The target is the carrier domain of roqA, a nonribosomal peptide synthase from Penicillium rubens. The site is a helical face where greasy side chains, such as methionine and leucine, lie beside positively charged arginines. The binder is a nanobody, numbered here sequentially along its chain.

Target sequence: KPTTEQERFVRASFATALSLNEEAIGMDDSFFALGGDSITAMRVLTLCRRRNMAISMQEFLSKNTVTLFCKHVILIQ

Starting nanobody: QVQLQESGGGLVQAGGSLRLSCAASGSISDDAIVGWYRQAPGKQREFVAISNEEYSLYAGSVKGRFTISRDNAKNTVYLQMNSLEPEDTAVYYCNVFIGGVDYWGQGTQVTVSA

A model of the two together, with the target as the first chain:
């Protein structure tokens, strides 16, 4: 269960990109095991960048859970 | 609300080129993802190309032959298709993803003859 604003937003971004309910997304579920791919991953990165959270696609490929994303995201501006 | 209108499709011989255009009725923001998908008869719609401001992704079957681009001044997305093959025959759809919402055009037919 998310405990920070960043975790809540990233989980919501996974849900939006995958067309799933937020409740279906565990904090340690792999984005790709949930049915994600490079296309939907670009959507997550784009949604999160609107909230000033940046991570490269290369990093997201390995840091692909809500928890890992939040540990490796770079806060911009 | 964004409305998308594709153009530039048609009949072309194998080895030829076409450029598809997709005109958007509203502004395409810097954080939009633009894309092209296609659907051949009897098949599911498949990914062709998408792009954000940083990089582009292509389906393996079109990589090196197709190039997605955009012209922000004209609110227009392009797909340059080179070295066309009969297997590229499909209806091509423009897609824009902005703020969590997908917008789709009506499609334009591309037919590649042997």

Every structure and outcome here is computed rather than measured. Each trial changes the best design so far, called the baseline, and is compared with it.

In the starting model, the binder's D31 in CDR1 forms a salt bridge with the target's R50. In CDR3, F97 rests on the target's R43 and L47, and G100 grazes T16 and L47. Would one anticipate weaker binding with D31L, F97V and G100T?

Prediction: Yes, weaker binding is anticipated. The model no longer places the binder with confidence. Losing a charge pair and an aromatic ring could both matter, but the changes cannot be separated.

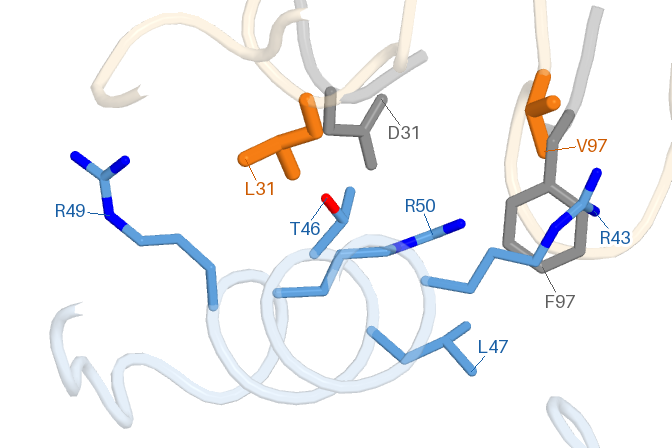
D31L and F97V near the target's R43, L47 and R50, with old side chains gray, new ones orange and target residues blue. Throughout, dashed lines are the polar contacts of just the one model drawn; the discussion ignores those that don't recur across predictions.

The binder's D102, in CDR3, makes a salt bridge with the target's R43. Would you expect D102N to help it engage the target?

Prediction: No, engagement seems unaffected, and the baseline stays. Asparagine hydrogen-bonds to R43, suggesting that a neutral polar partner is enough. Elsewhere, the binder's N52 and E54 pick up the target's T46 and R49, while F97 loses L47.

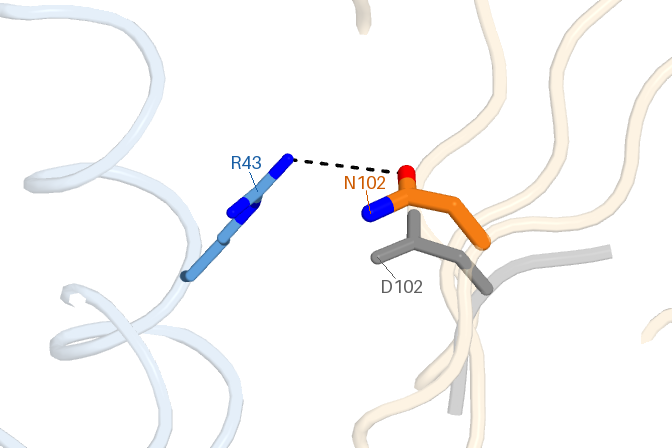
D102N beside the target's R43.

In the binder's CDR2, S51 only brushes the target's M42, while L57 lies against S38 and M42. Do S51I and L57V, together with D31E at the R50 salt bridge, make the binder less sticky?

Prediction: Yes, less sticky. E31 still touches R50 but without the salt bridge, I51 finds no lasting contact, and the shorter V57 hardly reaches S38 and M42. Any of these could contribute.

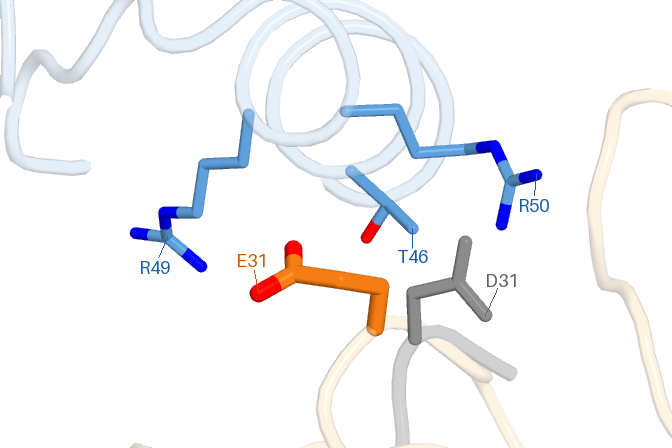
D31E with the target's T46, R49 and R50.

Would D31G and F97D make the binder better, replacing its salt bridge to the target's R50 and its ring on R43 and L47?

Prediction: Probably not; it looks far worse, and no reliable bound arrangement emerges. Aspartate might seem a natural partner for R43, but it would also put a charge beside the greasy L47. Glycine, meanwhile, offers R50 no side chain.

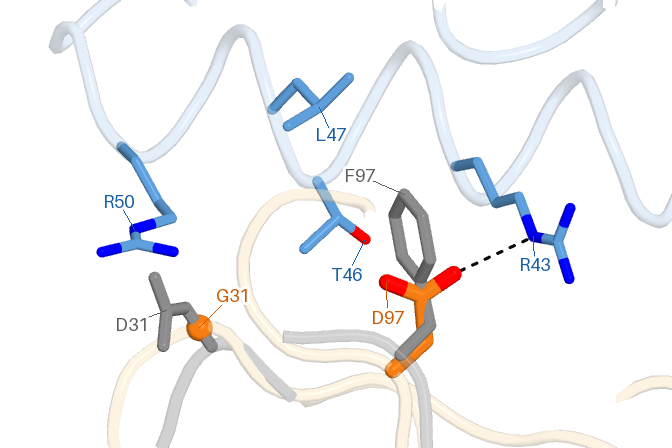
F97D and D31G near the target's R43, T46, L47 and R50.

How does D102P, which removes the binder's charged partner for the target's R43, alter the interaction?

Prediction: The interaction is greatly diminished, and the binder's position becomes uncertain. Unlike asparagine, proline has no side-chain oxygen to offer arginine, and its rigid ring may also distort the base of CDR3.

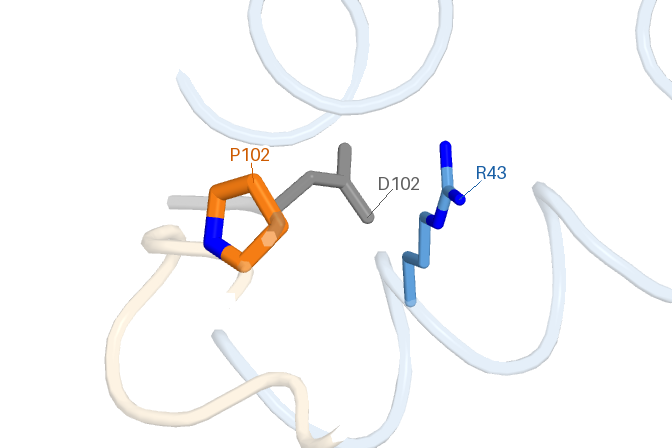
D102P beside the target's R43.

The binder's F97 covers the target's R43 and L47. Would one anticipate weaker binding from F97S alone?

Prediction: Yes, much weaker binding is anticipated, with no convincing docked model. This single change shows how much depends on position 97. Serine is probably too small and polar to cover the leucine and the arginine's hydrocarbon stem.

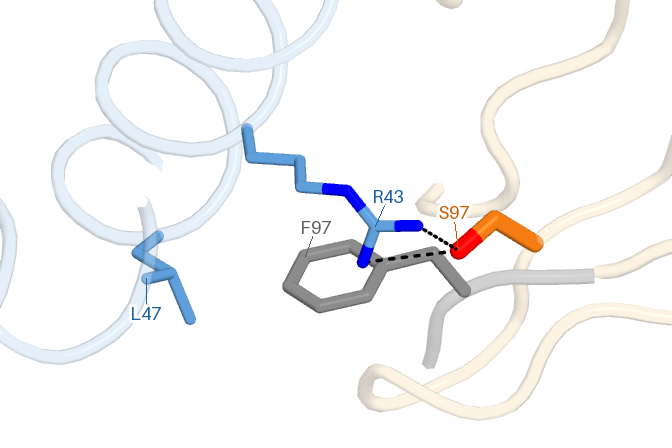
F97S with the target's R43 and L47.

The binder's Y55, in CDR2, nestles against two target methionines, M42 and M57. Would you expect Y55P, along with F97M over R43 and L47, to help engagement?

Prediction: No, it should hinder engagement severely. The model cannot settle on a placement. Two aromatic rings disappear and proline may reshape CDR2, so methionine at 97 cannot be judged separately.

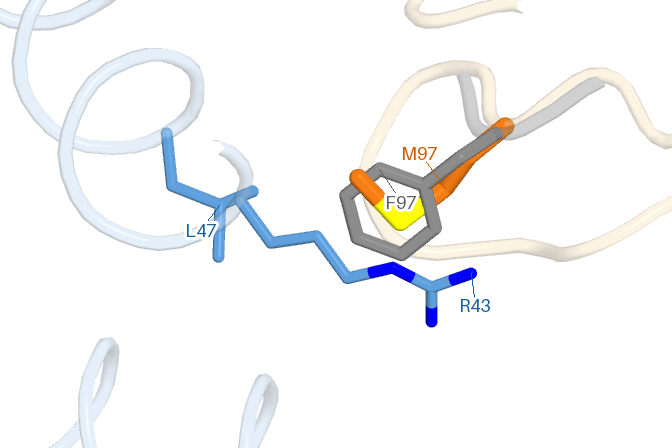
F97M near the target's R43 and L47, with the variant laid onto the earlier design's pose.

With D102I in place of the aspartate that pairs with the target's R43, does the binder become less sticky?

Prediction: Yes, less sticky, and the modelled complex is again uncertain. Isoleucine is about the size of asparagine but cannot hydrogen-bond through its side chain, which suggests that polarity matters here.

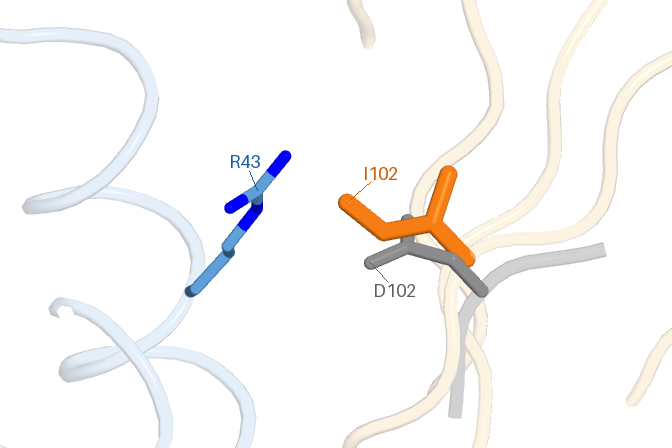
D102I beside the target's R43.

The binder still has D31 on the target's R50 and F97 on R43 and L47. Would D31H and F97Y make it better?

Prediction: Probably, yes, and this pair becomes the baseline. H31 gives up the salt bridge but lies against both R49 and R50, while Y97 keeps the phenylalanine's contacts. Flat rings can sit well against arginines, a plausible reason for the gain, though neither change earns the credit alone.

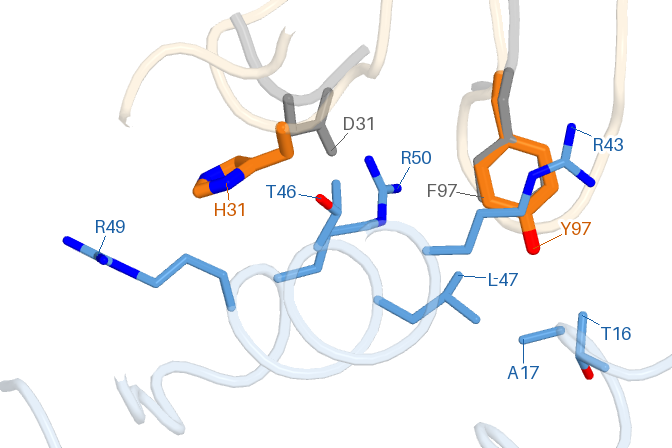
F97Y and D31H among the target's R43, L47, R49 and R50.

The binder's new Y97 sits on the target's R43 and L47. How does Y97W alter the interaction?

Prediction: It leaves the interaction essentially unaltered, so tyrosine stays. The larger ring also reaches the target's T16, and the binder's N52 hydrogen-bonds to T46, but H31 slips off R49. These shifts may cancel out.

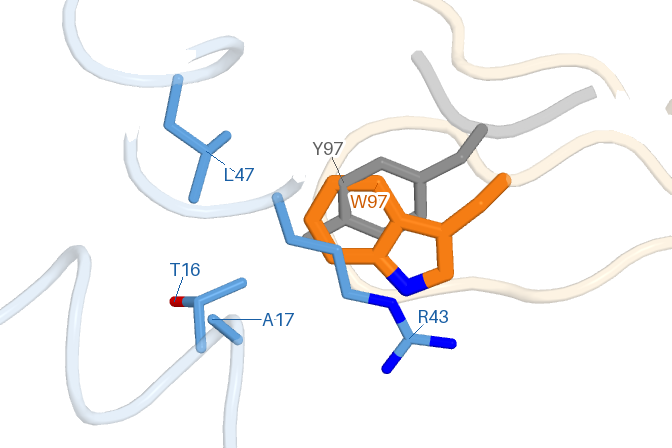
Y97W with the target's T16, A17, R43 and L47.

The binder's H31 meets the target's R49 and R50, Y55 meets M42 and M57, and Y97 meets R43 and L47. Would one anticipate weaker binding with H31L, Y55A and Y97F?

Prediction: Yes, far weaker binding is anticipated. L31 and F97 keep their predecessors' partners, whereas A55 loses M57 and scarcely reaches M42. That makes Y55A the likeliest cause, although it is not isolated.

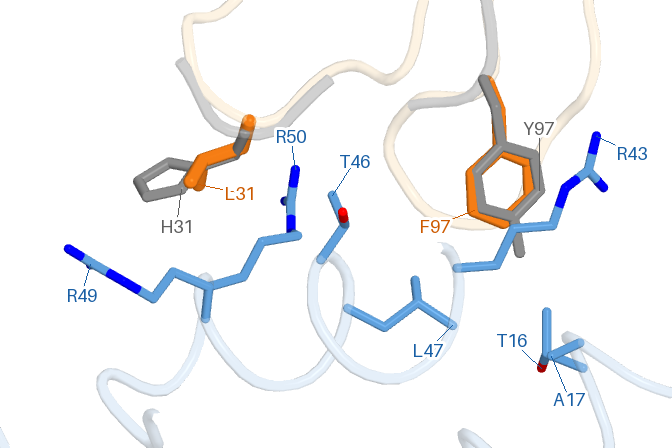
Y97F and H31L among the target's R43, L47, R49 and R50.

Would you expect Y55E, replacing the binder's ring on the target's M42 and M57, to help engagement?

Prediction: No, it should hinder engagement. Glutamate keeps M57 but loses M42. A flexible, charged side chain is probably a poorer match for two methionines than a broad ring.

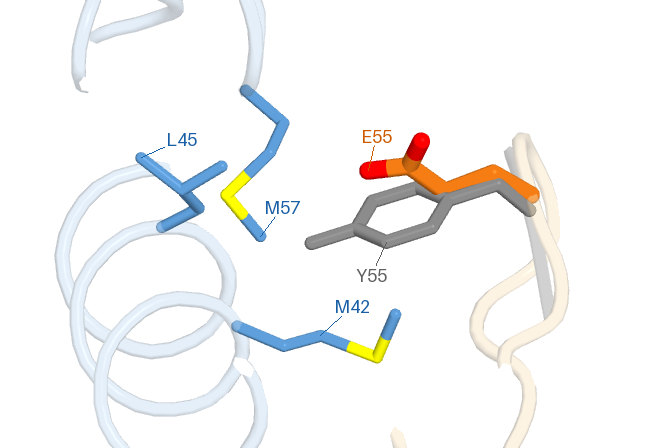
Y55E with the target's M42, L45 and M57.

The binder's L57 touches the target's S38 and M42, Y97 covers R43 and L47, and G99 in CDR3 skims L47 and R50. With L57I, Y97W and G99T, does the binder become less sticky?

Prediction: No, it becomes stickier, and all three changes enter the baseline. I57 keeps the same partners, W97 adds T16, and T99 now presses on L47 and R50. As with Y97W alone, the binder's N52 bonds to T46 and H31 leaves R49. Since that single change was neutral, the gain probably needs one or both of the others, perhaps threonine filling space that glycine left empty.

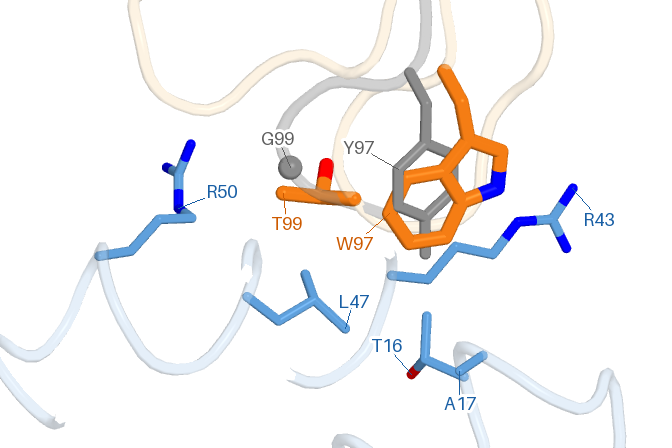
Y97W and G99T near the target's T16, R43, L47 and R50.

The binder's A32 in CDR1 has no stable target contact, S51 grazes the target's M42, and N52 in CDR2 touches M42 and hydrogen-bonds to T46. Would A32Y, S51T and N52F make the binder better?

Prediction: Probably not; it looks worse. F52 spreads over M42, L45, T46 and R49 but forfeits the hydrogen bond, while Y32 only brushes the target and T51 makes no lasting contact. Nearby, the binder's H31 trades R50 for T46 and R49, E53 takes over E54's salt bridge to R49, and Y55 loses M42. The added bulk may be displacing useful neighbors.

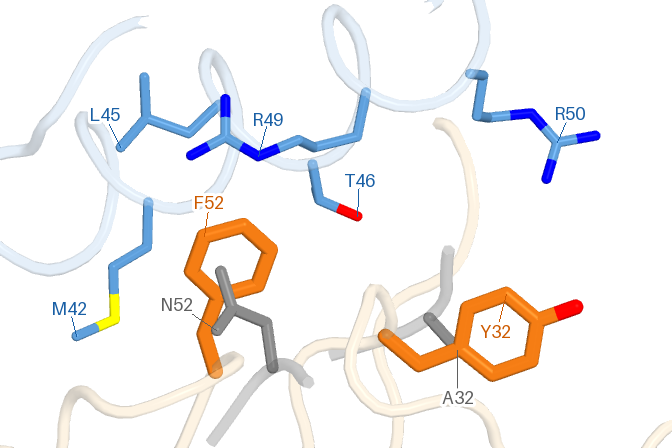
N52F and A32Y with the target's M42, L45, T46, R49 and R50.

The binder's I33, in CDR1, fits against the target's M42, R43 and T46. How does I33K, combined with S51T at the edge of M42, alter the interaction?

Prediction: The interaction is sharply diminished, leaving no trustworthy placement. Lysine would bring a positive charge into a snug spot beside R43. That is the likelier problem, though S51T may contribute.

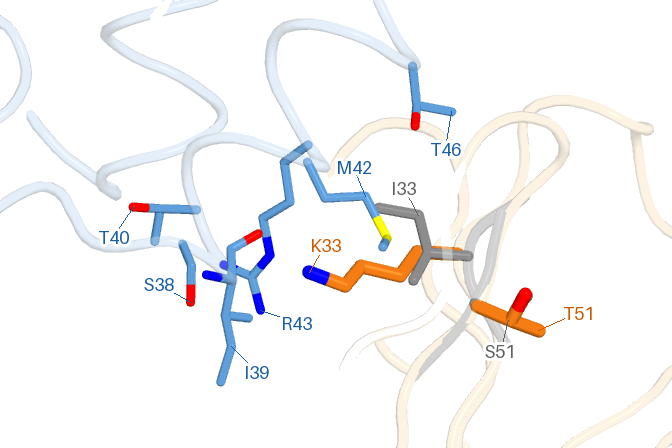
I33K and S51T near the target's M42, R43 and T46, with the variant laid onto the earlier design's pose.

Would one anticipate weaker binding from I33D, which offers the opposite charge to the target's M42, R43 and T46?

Prediction: Yes, much weaker binding is anticipated, and the model is unsure where the binder sits. Variants with either charge here fare badly, so this position seems to need nonpolar packing despite the nearby arginine.

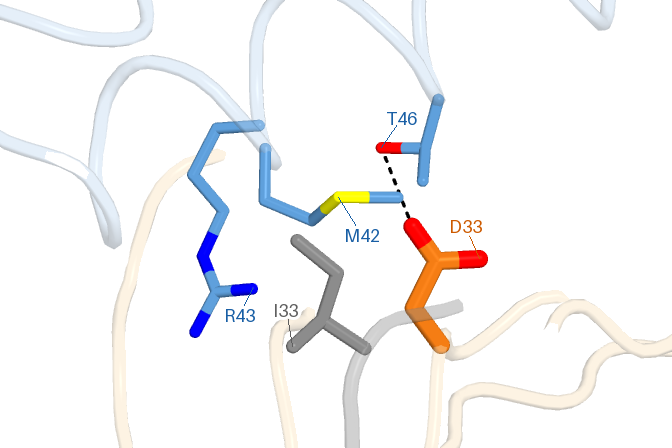
I33D with the target's M42, R43 and T46.

The binder's S51 lightly touches the target's M42, and N52 contacts both M42 and T46. Would you expect S51E and N52Q to help engagement?

Prediction: No, it should hinder engagement badly, with no dependable complex to inspect. Glutamine may be too long for the T46 hydrogen bond, or glutamate may disturb CDR2. The contacts cannot tell us which.

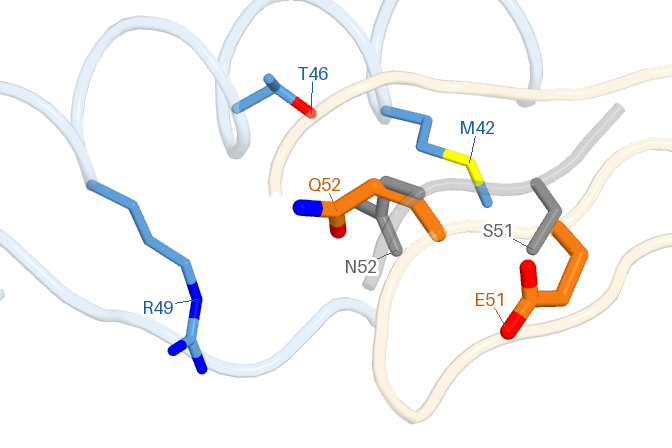
N52Q and S51E near the target's M42, T46 and R49.

The binder's E54, in CDR2, forms a salt bridge with the target's R49. With E54W, does the binder become less sticky?

Prediction: No, it becomes stickier, and W54 joins the baseline. Tryptophan lies against T46 and R49, and the binder's H31 regains R49. An exposed salt bridge competes with water, so a broad ring covering the arginine and its neighbor may be worth more.

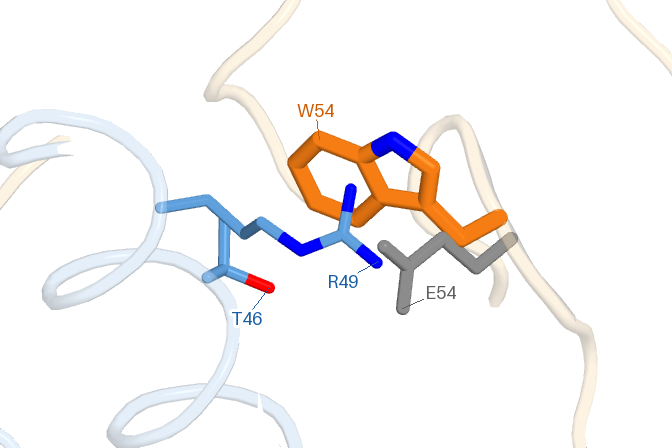
E54W with the target's T46 and R49.

The binder's H31 now rests on the target's R49 and R50. Would H31Y make the binder better?

Prediction: Probably not; it looks unchanged, so histidine stays. Tyrosine touches the same arginines, suggesting that either ring serves. The binder's D102 loses its salt bridge with R43 without an evident overall cost.

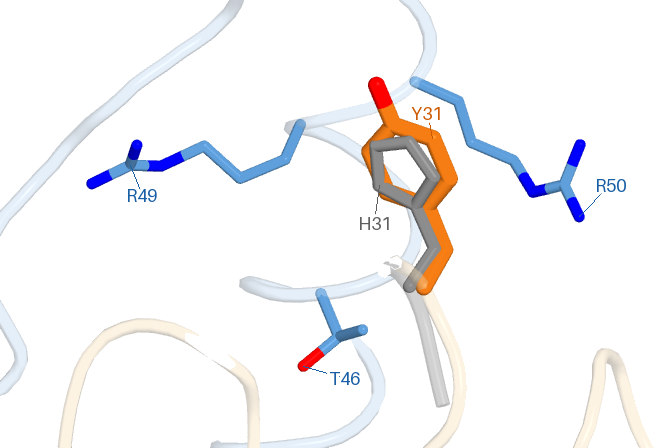
H31Y with the target's T46, R49 and R50.

The best design overall carries D31H, E54W, L57I, F97W and G99T. It is predicted to bind far better than the starting nanobody, and its interface is modelled with confidence.

Final nanobody: QVQLQESGGGLVQAGGSLRLSCAASGSISDHAIVGWYRQAPGKQREFVAISNEWYSIYAGSVKGRFTISRDNAKNTVYLQMNSLEPEDTAVYYCNVWITGVDYWGQGTQVTVSA

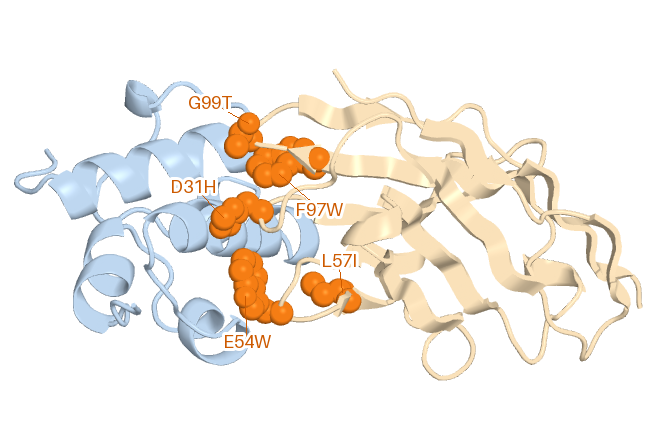
The whole final complex, with the target pale blue, the binder pale orange and side chains that differ from the start as orange spheres.

What does this target want from a binder? The predictions favor nonpolar cover for the target's I39 and M42, supplied by the binder's I33, I50, I57 and framework F47, with Y55 spanning M42, L45 and M57. They favor an aromatic ring at binder position 97 over the target's R43 and L47, where tyrosine and tryptophan perform alike. Threonine at 99 extends that cover toward R50, though its own contribution is untested.

Around the target's R49 and R50, the predictions lean toward rings over acids: tryptophan at binder position 54, and histidine or tyrosine at 31. Small polar side chains have their places too, with aspartate or asparagine at 102 facing R43, and asparagine at 52 bonding to T46.

The predictions disfavor charge at binder positions 33 and 55, a small side chain at 97, and proline or isoleucine at 102. Every variant that enlarges S51 also fares worse, though always alongside other changes.